# Varying a minibinder against an Anaerolineae ADP-ribose pyrophosphatase

The target was ADP-ribose pyrophosphatase from Anaerolineae.

Target sequence: MNKHQVAKLVKRAPAFIFFAQTLYRLTQPRFTAGVVGVILNDVGQLLMVEHVFHPKYPWGLPGGWMGRRENPAEGALRELREETGLQAKVIKPLLITRSTYVPFHFDISFLCHATSTEVQLSDELLSHRWLTFEEASHIPMVTFHQHTLQAAQAECGMSLEASGVQKR

Starting minibinder: MVELLKAMLAIIEAVKNGLFREKKRIEDQMQAAMEHPEDFSDKQEMTLEVDHHEVKEKIEDILLLRTYMQGVLAEAQAEEAAQ

A model of the two together, with the target as the first chain:
Amino acid sequence: MNKHQVAKLVKRAPAFIFFAQTLYRLTQPRFTAGVVGVILNDVGQLLMVEHVFHPKYPWGLPGGWMGRRENPAEGALRELREETGLQAKVIKPLLITRSTYVPFHFDISFLCHATSTEVQLSDELLSHRWLTFEEASHIPMVTFHQHTLQAAQAECGMSLEASGVQKR
Amino acid sequence: MVELLKAMLAIIEAVKNGLFREKKRIEDQMQAAMEHPEDFSDKQEMTLEVDHHEVKEKIEDILLLRTYMQGVLAEAQAEEAAQ
């Protein structure tokens, strides 16, 4: 095969690779992910929301399913904005776990800080509350939200211990 | 080269058609769950939502591949016609 025939094949290589990669990816497991946030205000209270369509555990953390082309942290902030109109910054990730109820699904949670205060609820939500961690600990909610609250509380306790050291 | 690309596009069409049939099957089950919720568990309904999301993503992938490969075929056909 001469160099001109090689160049012609190399020109088409991206097409063959894309074809093979696409077909291969169709045979691979795909995952969905749910993203939620612990949204703190300036006084250390967290946001809880009451969902219209979750009769067994209507109260929980704001969130939803992440989009195909967004980072999980972006998805959490987008869901917060869509559901409540709130703006926030992500401080850090908290938990990532595989759902034992929904196949091929991950639950992901973040610690966030609200950067706005006005709440305008979407049609998916009935109400909202700003609660202390102690108050939220008494609300029945899905296990992942309970574990996320515990992780967020532990993280805030570590911050209090660090600030008590009184070093810059 | 043209004949190889046409064969690849035939494979893409077959895969695409299979994915659309699966999407319809899932949507029919989702409709049945809305009409007869007593016949479906919460887990079954969640699985349908996950499966629906997955098949829609696969359809997006195969449609992107088809569009790309149609362009590659058209270019190859133009090259042969110019000889």
């Amino acid at each position: 095969m001469n160099k001109h025939q090689v160049a012609k094949l190399v020109k088409r290589a991206p097409a063959f690779i894309f074809f093979a990669q696409t077909l291969y990816r169709l045979t691979q497991p795909r995952f969905t992910a749910g993203v939620v946030g612990v949204i703190l205000n300036d006084v250390g209270q967290l946001l809880m929301v009451e969902h219209v369509f979750h009769p067994k555990y209507p109260w929980g953390l704001p969130g939803g399913w992440m989009g195909r082309r967004e980072n999980p942290a972006e998805g959490a902030l987008r869901e917060l904005r869509e559901e409540t109109g709130l703006q926030a910054k992500v401080i850090k990730p908290l938990l990532i776990t595989r759902s034992t109820y929904v196949p091929f699904h991950f639950d992901i949670s973040f610690l966030c800080h609200a950067t706005s205060t006005e709440v305008q609820l979407s049609d998916e939500l009935l109400s909202h509350r700003w609660l202390t961690f102690e108050e939220a600990s008494h609300i029945p909610m899905v296990t992942f939200h309970q574990h996320t609250l515990q992780a967020a509380q532990a993280e805030c306790g570590m911050s209090l211990e660090a600030s008590g050291v009184q070093k810059r | 080269m043209v004949e190889l690309l046409k064969a690849m596009l035939a494979i893409i069409e077959a895969v695409k058609n299979g994915l659309f049939r699966e999407k319809k099957r899932i949507e029919d089950q989702m409709q049945a769950a809305m009409e007869h919720p007593e016949d479906f568990s919460d887990k079954q309904e969640m699985t349908l939502e996950v499966d629906h999301h997955e098949v829609k993503e696969k359809i997006e992938d195969i449609l992107l591949l088809r569009t790309y490969m149609q362009g590659v075929l058209a270019e190859a056909q133009a090259e042969e016609a110019a000889q």

The structures and binding effects described here were all computed, not measured, and may be mistaken.

## 1. M46W + D61M

The first variant, M46W + D61M, ranked worse than the starting design. In the binder's second helix, D61 had formed salt bridges with target R25, R30 and R68. Methionine lay against R25, L26 and R30 but could not pair with their charges, and the neighboring bridge from binder E60 to target R68 also disappeared. W46 kept methionine's contact with target V102 and reached W65, a gain that probably did not cover the lost charge pairing. The start remained the working design.

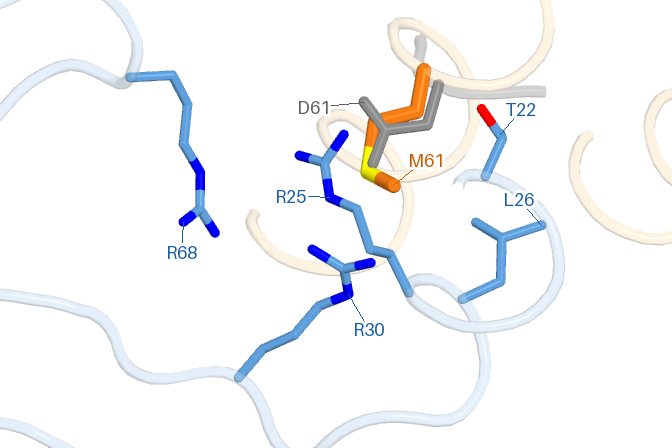
D61M beside target T22, R25, L26, R30 and R68, with the old side chain in gray, the new one in orange and target residues in blue. The close-ups each come from a single predicted structure, whose polar contacts are dashed; a bond that most other predictions lack is treated as absent in the text.

## 2. I12F + E49R

With I12F + E49R, predicted binding was far weaker. I12, in the binder's first helix, had rested against target F19, while E49 in the second only grazed target W65. A phenyl ring might have crowded the first spot, but the variant could not be placed reliably on the target, so either replacement could have been responsible.

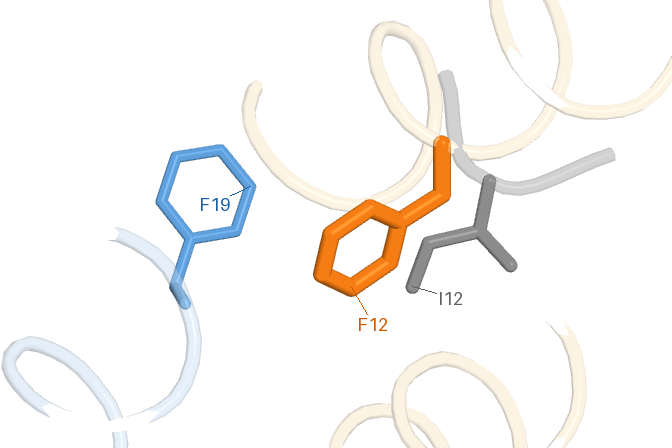
I12F and target F19.

## 3. V50M + H53Q

V50M + H53Q left the ranking about where it was. The longer methionine settled against target V102 and P103, which valine had only brushed. One turn along the binder helix, glutamine gave up the histidine's contact with target T32. The gain and loss may have cancelled, or both may have mattered little. Neither replacement was kept.

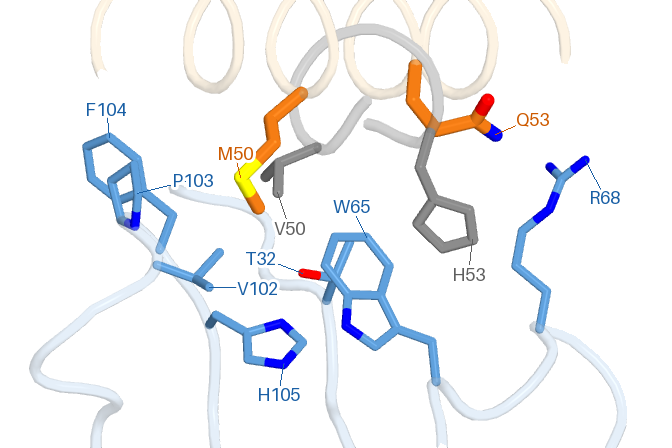
V50M and H53Q with target T32, W65, R68, V102, P103, F104 and H105.

## 4. E57Q + M69F

Predicted binding was essentially unchanged by E57Q + M69F. Like the glutamate before it, binder Q57 lay against target R68 and made a hydrogen bond to it involving the backbone, which needs no negative charge. F69 retained methionine's contact with target A15 and extended to F19. The extra aromatic contact brought no net benefit, and the working design stayed as it was.

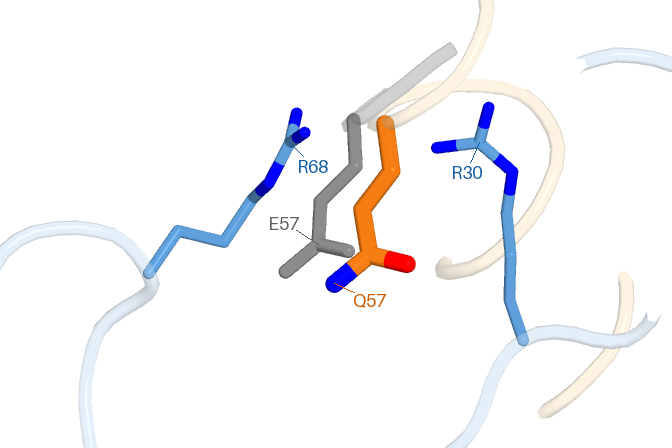
E57Q near target R30 and R68.

## 5. E57Q + E60D

Pairing E57Q with E60D also ranked about level with the working design. This time binder Q57 only skimmed target R30 and R68, without the hydrogen bond. D60, though shorter than glutamate, preserved the salt bridge to R68. Either acid seemed able to serve at position 60, but the pair was not adopted.

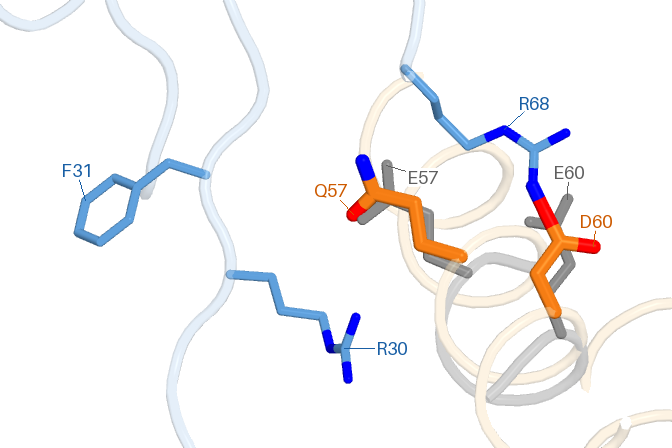
E57Q and E60D alongside target R30, F31 and R68.

## 6. L65W + Y68M

The L65W + Y68M variant was predicted to bind much more weakly. Both original side chains had leaned from the binder's second helix onto a target helix, L65 against F18, F19 and T22, and Y68 against A15 and F18. No dependable bound structure emerged. Tryptophan may have been too bulky, or methionine a poor substitute for a flat ring, so simply staying hydrophobic was apparently not enough.

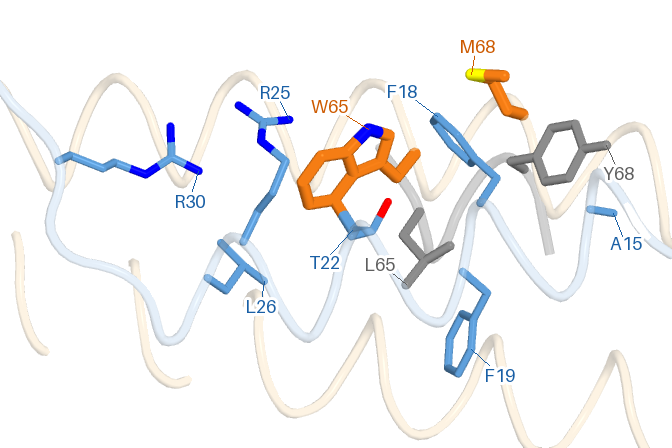
L65W and Y68M facing target A15, F18, F19, T22, R25, L26 and R30.

## 7. E45V + D51N

E45V + D51N ranked far better and became the working design. Neither acid, both in the binder's second helix, had held a steady contact with the target. V45 now nestled against the target loop at P55 and K56, while N51 still made no lasting contact. Binder M34, in the first helix, also came to rest on target F53, H54 and P55, although binder D61 lost its bridge to target R25.

A small nonpolar side chain suits a proline ring and the hydrocarbon stem of lysine, so valine plausibly helped this end of the binder close onto the loop. Without either replacement tested alone, the credit belonged to the pair.

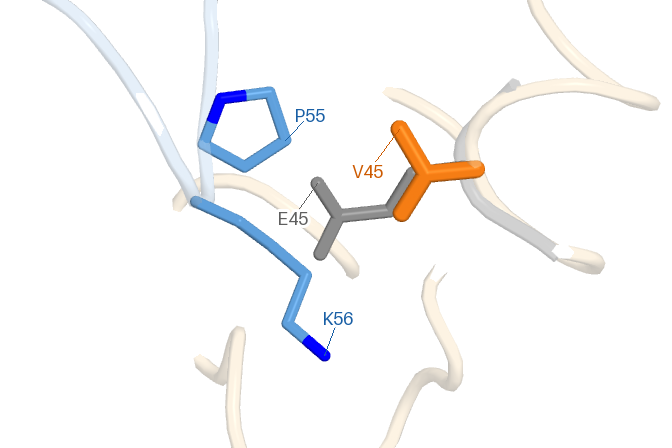
E45V at target P55 and K56, with the old binder laid onto the new pose.

## 8. M46E + L64V

Adding M46E + L64V made the ranking much worse. In the working design, binder M46 touched target Y101 and H105, and binder L64 touched target F18. One replacement put a charge next to aromatic rings, and the other shortened a hydrophobic side chain. The modelled complex was too uncertain to show which caused the trouble.

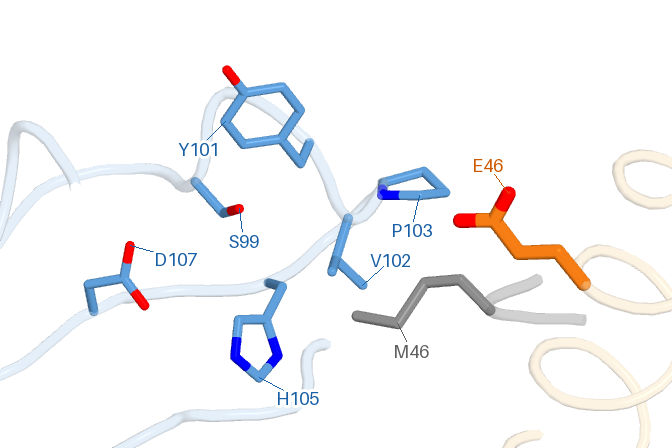
M46E among target S99, Y101, V102, P103, H105 and D107.

## 9. S41A + M46K

Predicted binding fell sharply with S41A + M46K. S41, in the loop between the binder's helices, had only a faint contact with target K56, and alanine had no steady one. K46 lay on target V102 instead of Y101 and H105. Binder M34 also came away from target F53, H54 and P55, which may explain the drop better than the local changes. The return of the bridge from binder D61 to target R25 did not rescue the variant.

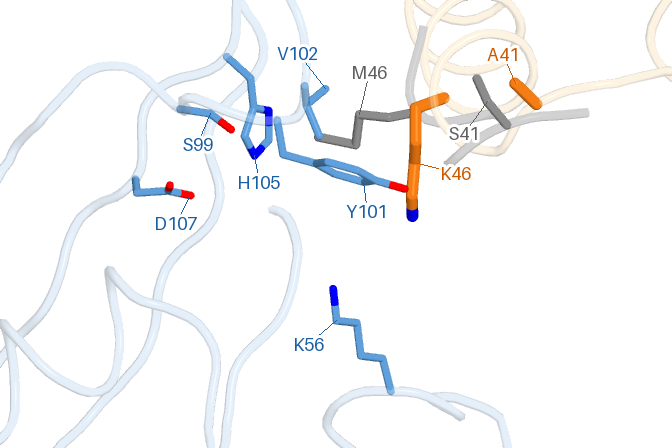
M46K and S41A with target K56, S99, Y101, V102, H105 and D107.

## 10. K43E + D61S

K43E + D61S ranked far below the working design. Binder position 43 stayed against target Y101 despite its reversed charge. Serine at 61, short and neutral, lost the salt bridges to target R30 and R68. Binder E57 also lost a bridge to R30, and binder M34 left target H54. Together with the earlier methionine, this suggested that the arginines favored an acid at 61, though both tests included a second replacement.

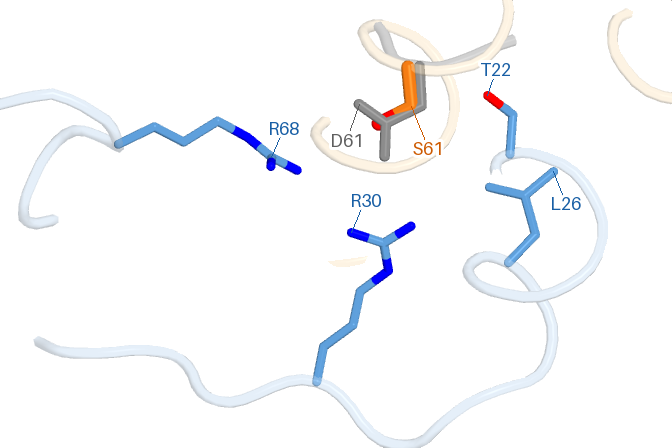
D61S near target T22, L26, R30 and R68.

## 11. E49N + V50S

This variant, E49N + V50S, was predicted to bind more weakly. Binder V50 had by now been sitting against target W65, V102 and H105. Serine exchanged that packing for a hydrogen bond to the backbone of target P103, while N49 lost glutamate's glancing contacts with target H54 and W65. Binder M34 again left the target loop. The new hydrogen bond was probably poor compensation for the nonpolar contact surrendered.

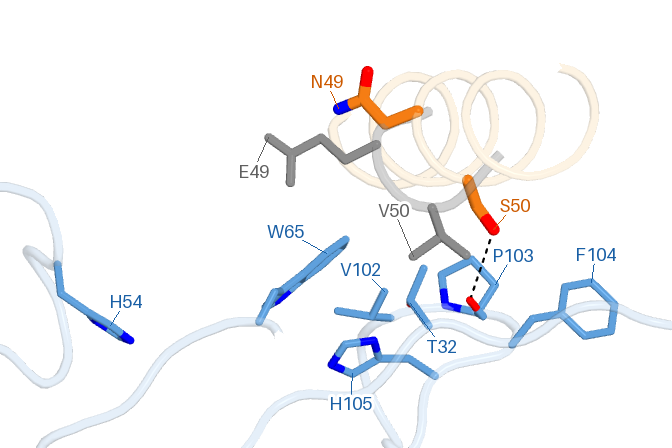
V50S and E49N with target T32, H54, W65, V102, P103, F104 and H105.

## 12. E54D + L65K

A much worse ranking followed E54D + L65K. Binder E54 had been only marginally in touch with target R30 and T32, whereas binder L65 lay against target F18, F19 and T22. Burying a lysine's charge among phenylalanines would be costly, making L65K the likelier cause, but there was no trustworthy pose in which to check.

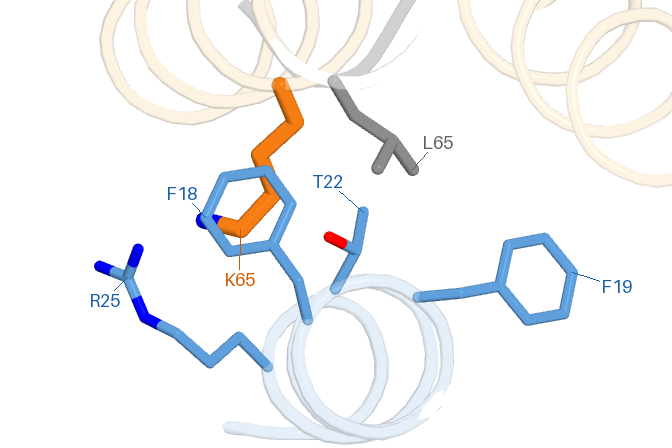
L65K opposite target F18, F19, T22 and R25.

## 13. M69I + Q83E

Predicted binding was weaker for M69I + Q83E. Isoleucine touched target A15 just as methionine had, and E83, at the binder's C-terminus, turned a slight contact with target K8 into a salt bridge. Elsewhere, binder D61 regained target R25 and binder V45 slipped off target K56. These contacts did not clearly explain the decline.

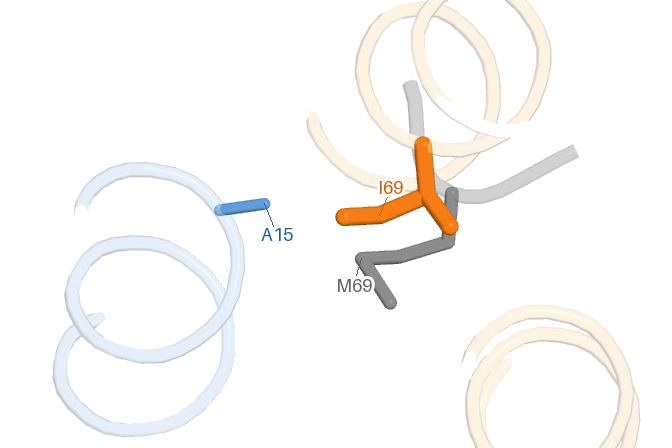
M69I next to target A15.

## 14. M34I + K58D

M34I + K58D ranked far worse. The shorter, branched I34 kept target F53 but no longer reached H54 or P55. Binder K58 had donated a hydrogen bond to the backbone of target L26. Aspartate could not, although it formed salt bridges with target R30 and R68. Binder F40 and V45 also let go of target K56, and binder V50 of target H105. The new charge pairs appeared not to offset these scattered losses.

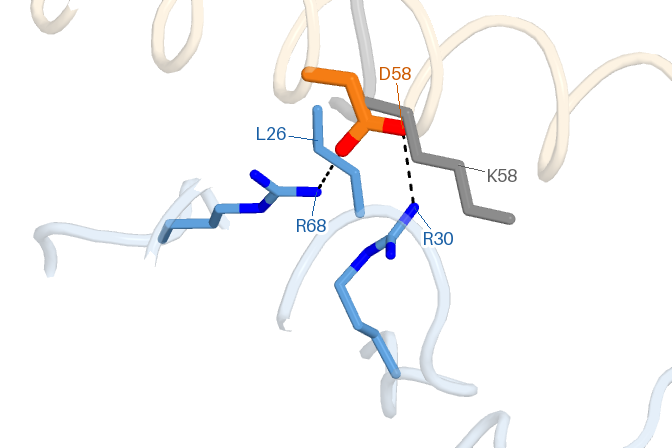
K58D with target L26, R30 and R68.

## 15. M46E + E54I

The M46E + E54I variant was predicted to bind more tightly, and it took over as the working design. Binder E46 formed a hydrogen bond to target S99 and lay along Y101 and V102, despite coming close to the like charge of target D107. Binder I54 packed against target T32, which glutamate had only grazed, and its branched hydrocarbon would suit threonine's methyl group.

Either replacement could have driven the gain. Since M46E had also appeared in variant 8, the result pointed to L64V, or that particular combination, as the earlier problem.

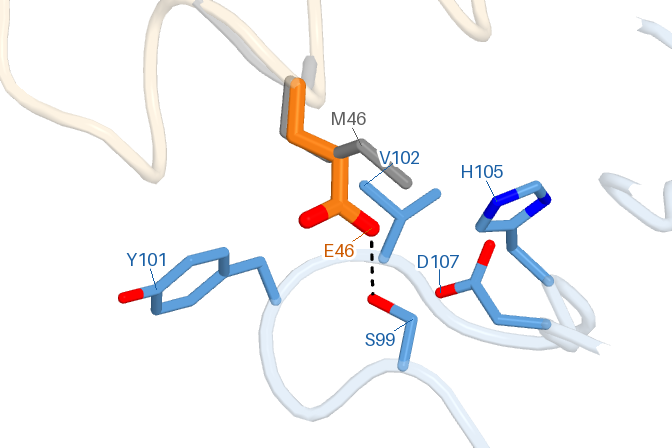
M46E surrounded by target S99, Y101, V102, H105 and D107.

## 16. A33R + E75G

With A33R + E75G, the ranking dropped steeply. The small A33, in the binder's first helix, had fitted against target P55, while arginine only brushed F53. Binder M34 lost target H54 and P55, and binder F40 lost its backbone hydrogen bond to target K56, suggesting that the larger side chain held the loop away. At the other end, G75 removed a salt bridge to target R12, and glycine also tends to destabilize helices.

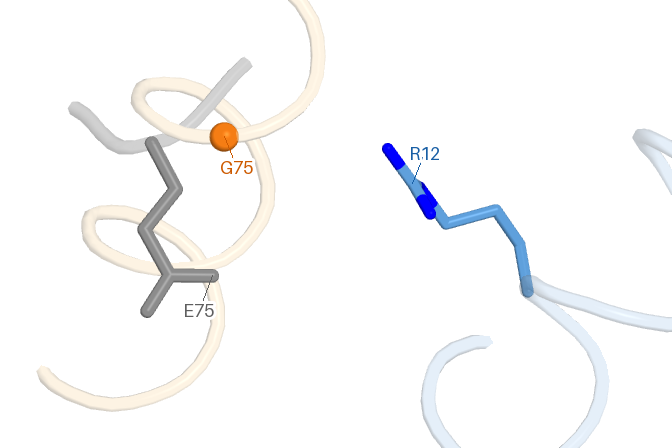
E75G and target R12.

## 17. D42P + L64I

Predicted binding was much weaker with D42P + L64I. D42, at the start of the binder's second helix, had paired with target K56 and touched Y101, and proline did neither. I64 only grazed target F18, where leucine had packed, echoing the doubts about valine at this position. Binder A33 also lost target P55, and binder M34 lost target F53 and H54. Either replacement could have contributed, and both were discarded.

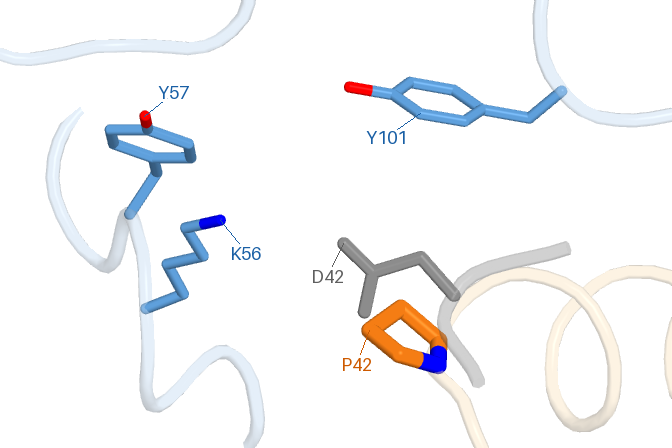
D42P near target K56, Y57 and Y101.

## What the predictions favor

The best design was variant 15, carrying E45V + M46E + D51N + I54 in place of E54. It ranked far better than the start, and its interface was modelled with confidence.

Final minibinder: MVELLKAMLAIIEAVKNGLFREKKRIEDQMQAAMEHPEDFSDKQVETLEVNHHIVKEKIEDILLLRTYMQGVLAEAQAEEAAQ

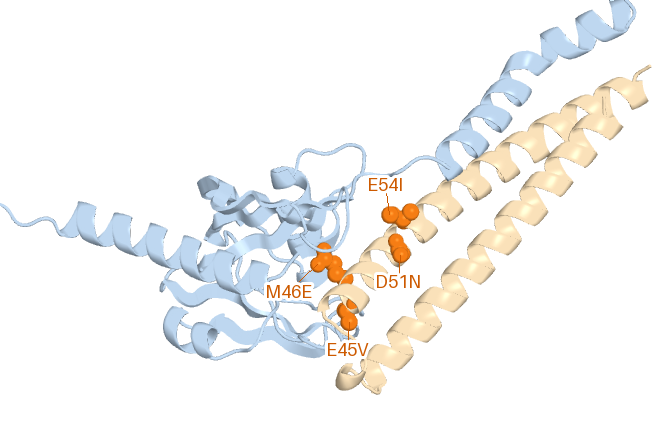
The whole final complex, with the target in pale blue, the binder in pale orange and side chains that differ from the start as orange spheres.

On the target helix bearing A15, F16, F18 and F19, the predictions favored a well-fitted hydrophobic surface, supplied by binder M1, L4, M8, I11, I12, L64, L65, Y68, M69 and V72. Variants with larger rings at 12 or 65, a charge at 65, or valine or isoleucine at 64 fared badly. Phenylalanine was tolerated at 69.

The target's basic residues were best met by acids: binder E60 and D61 at R68 and R30, D42 at K56, and E75 and E79 at R12 and K11. Binder K58 was an exception, hydrogen bonding to the target backbone. Extra salt bridges alone did not ensure a better ranking.

The improved designs added nonpolar contact at target F53 to K56, using a small A33, a long M34 and a compact V45, and many poorer variants loosened that contact. Nearby, the predictions favored a hydrophobic residue at binder 50 and the pairing of E46, by target S99, with I54, on target T32. Because every replacement was made with a partner, these individual preferences remained inferences. The most consistent advice from the predictions was to cover that target loop while preserving the hydrophobic patch and the acid at 61.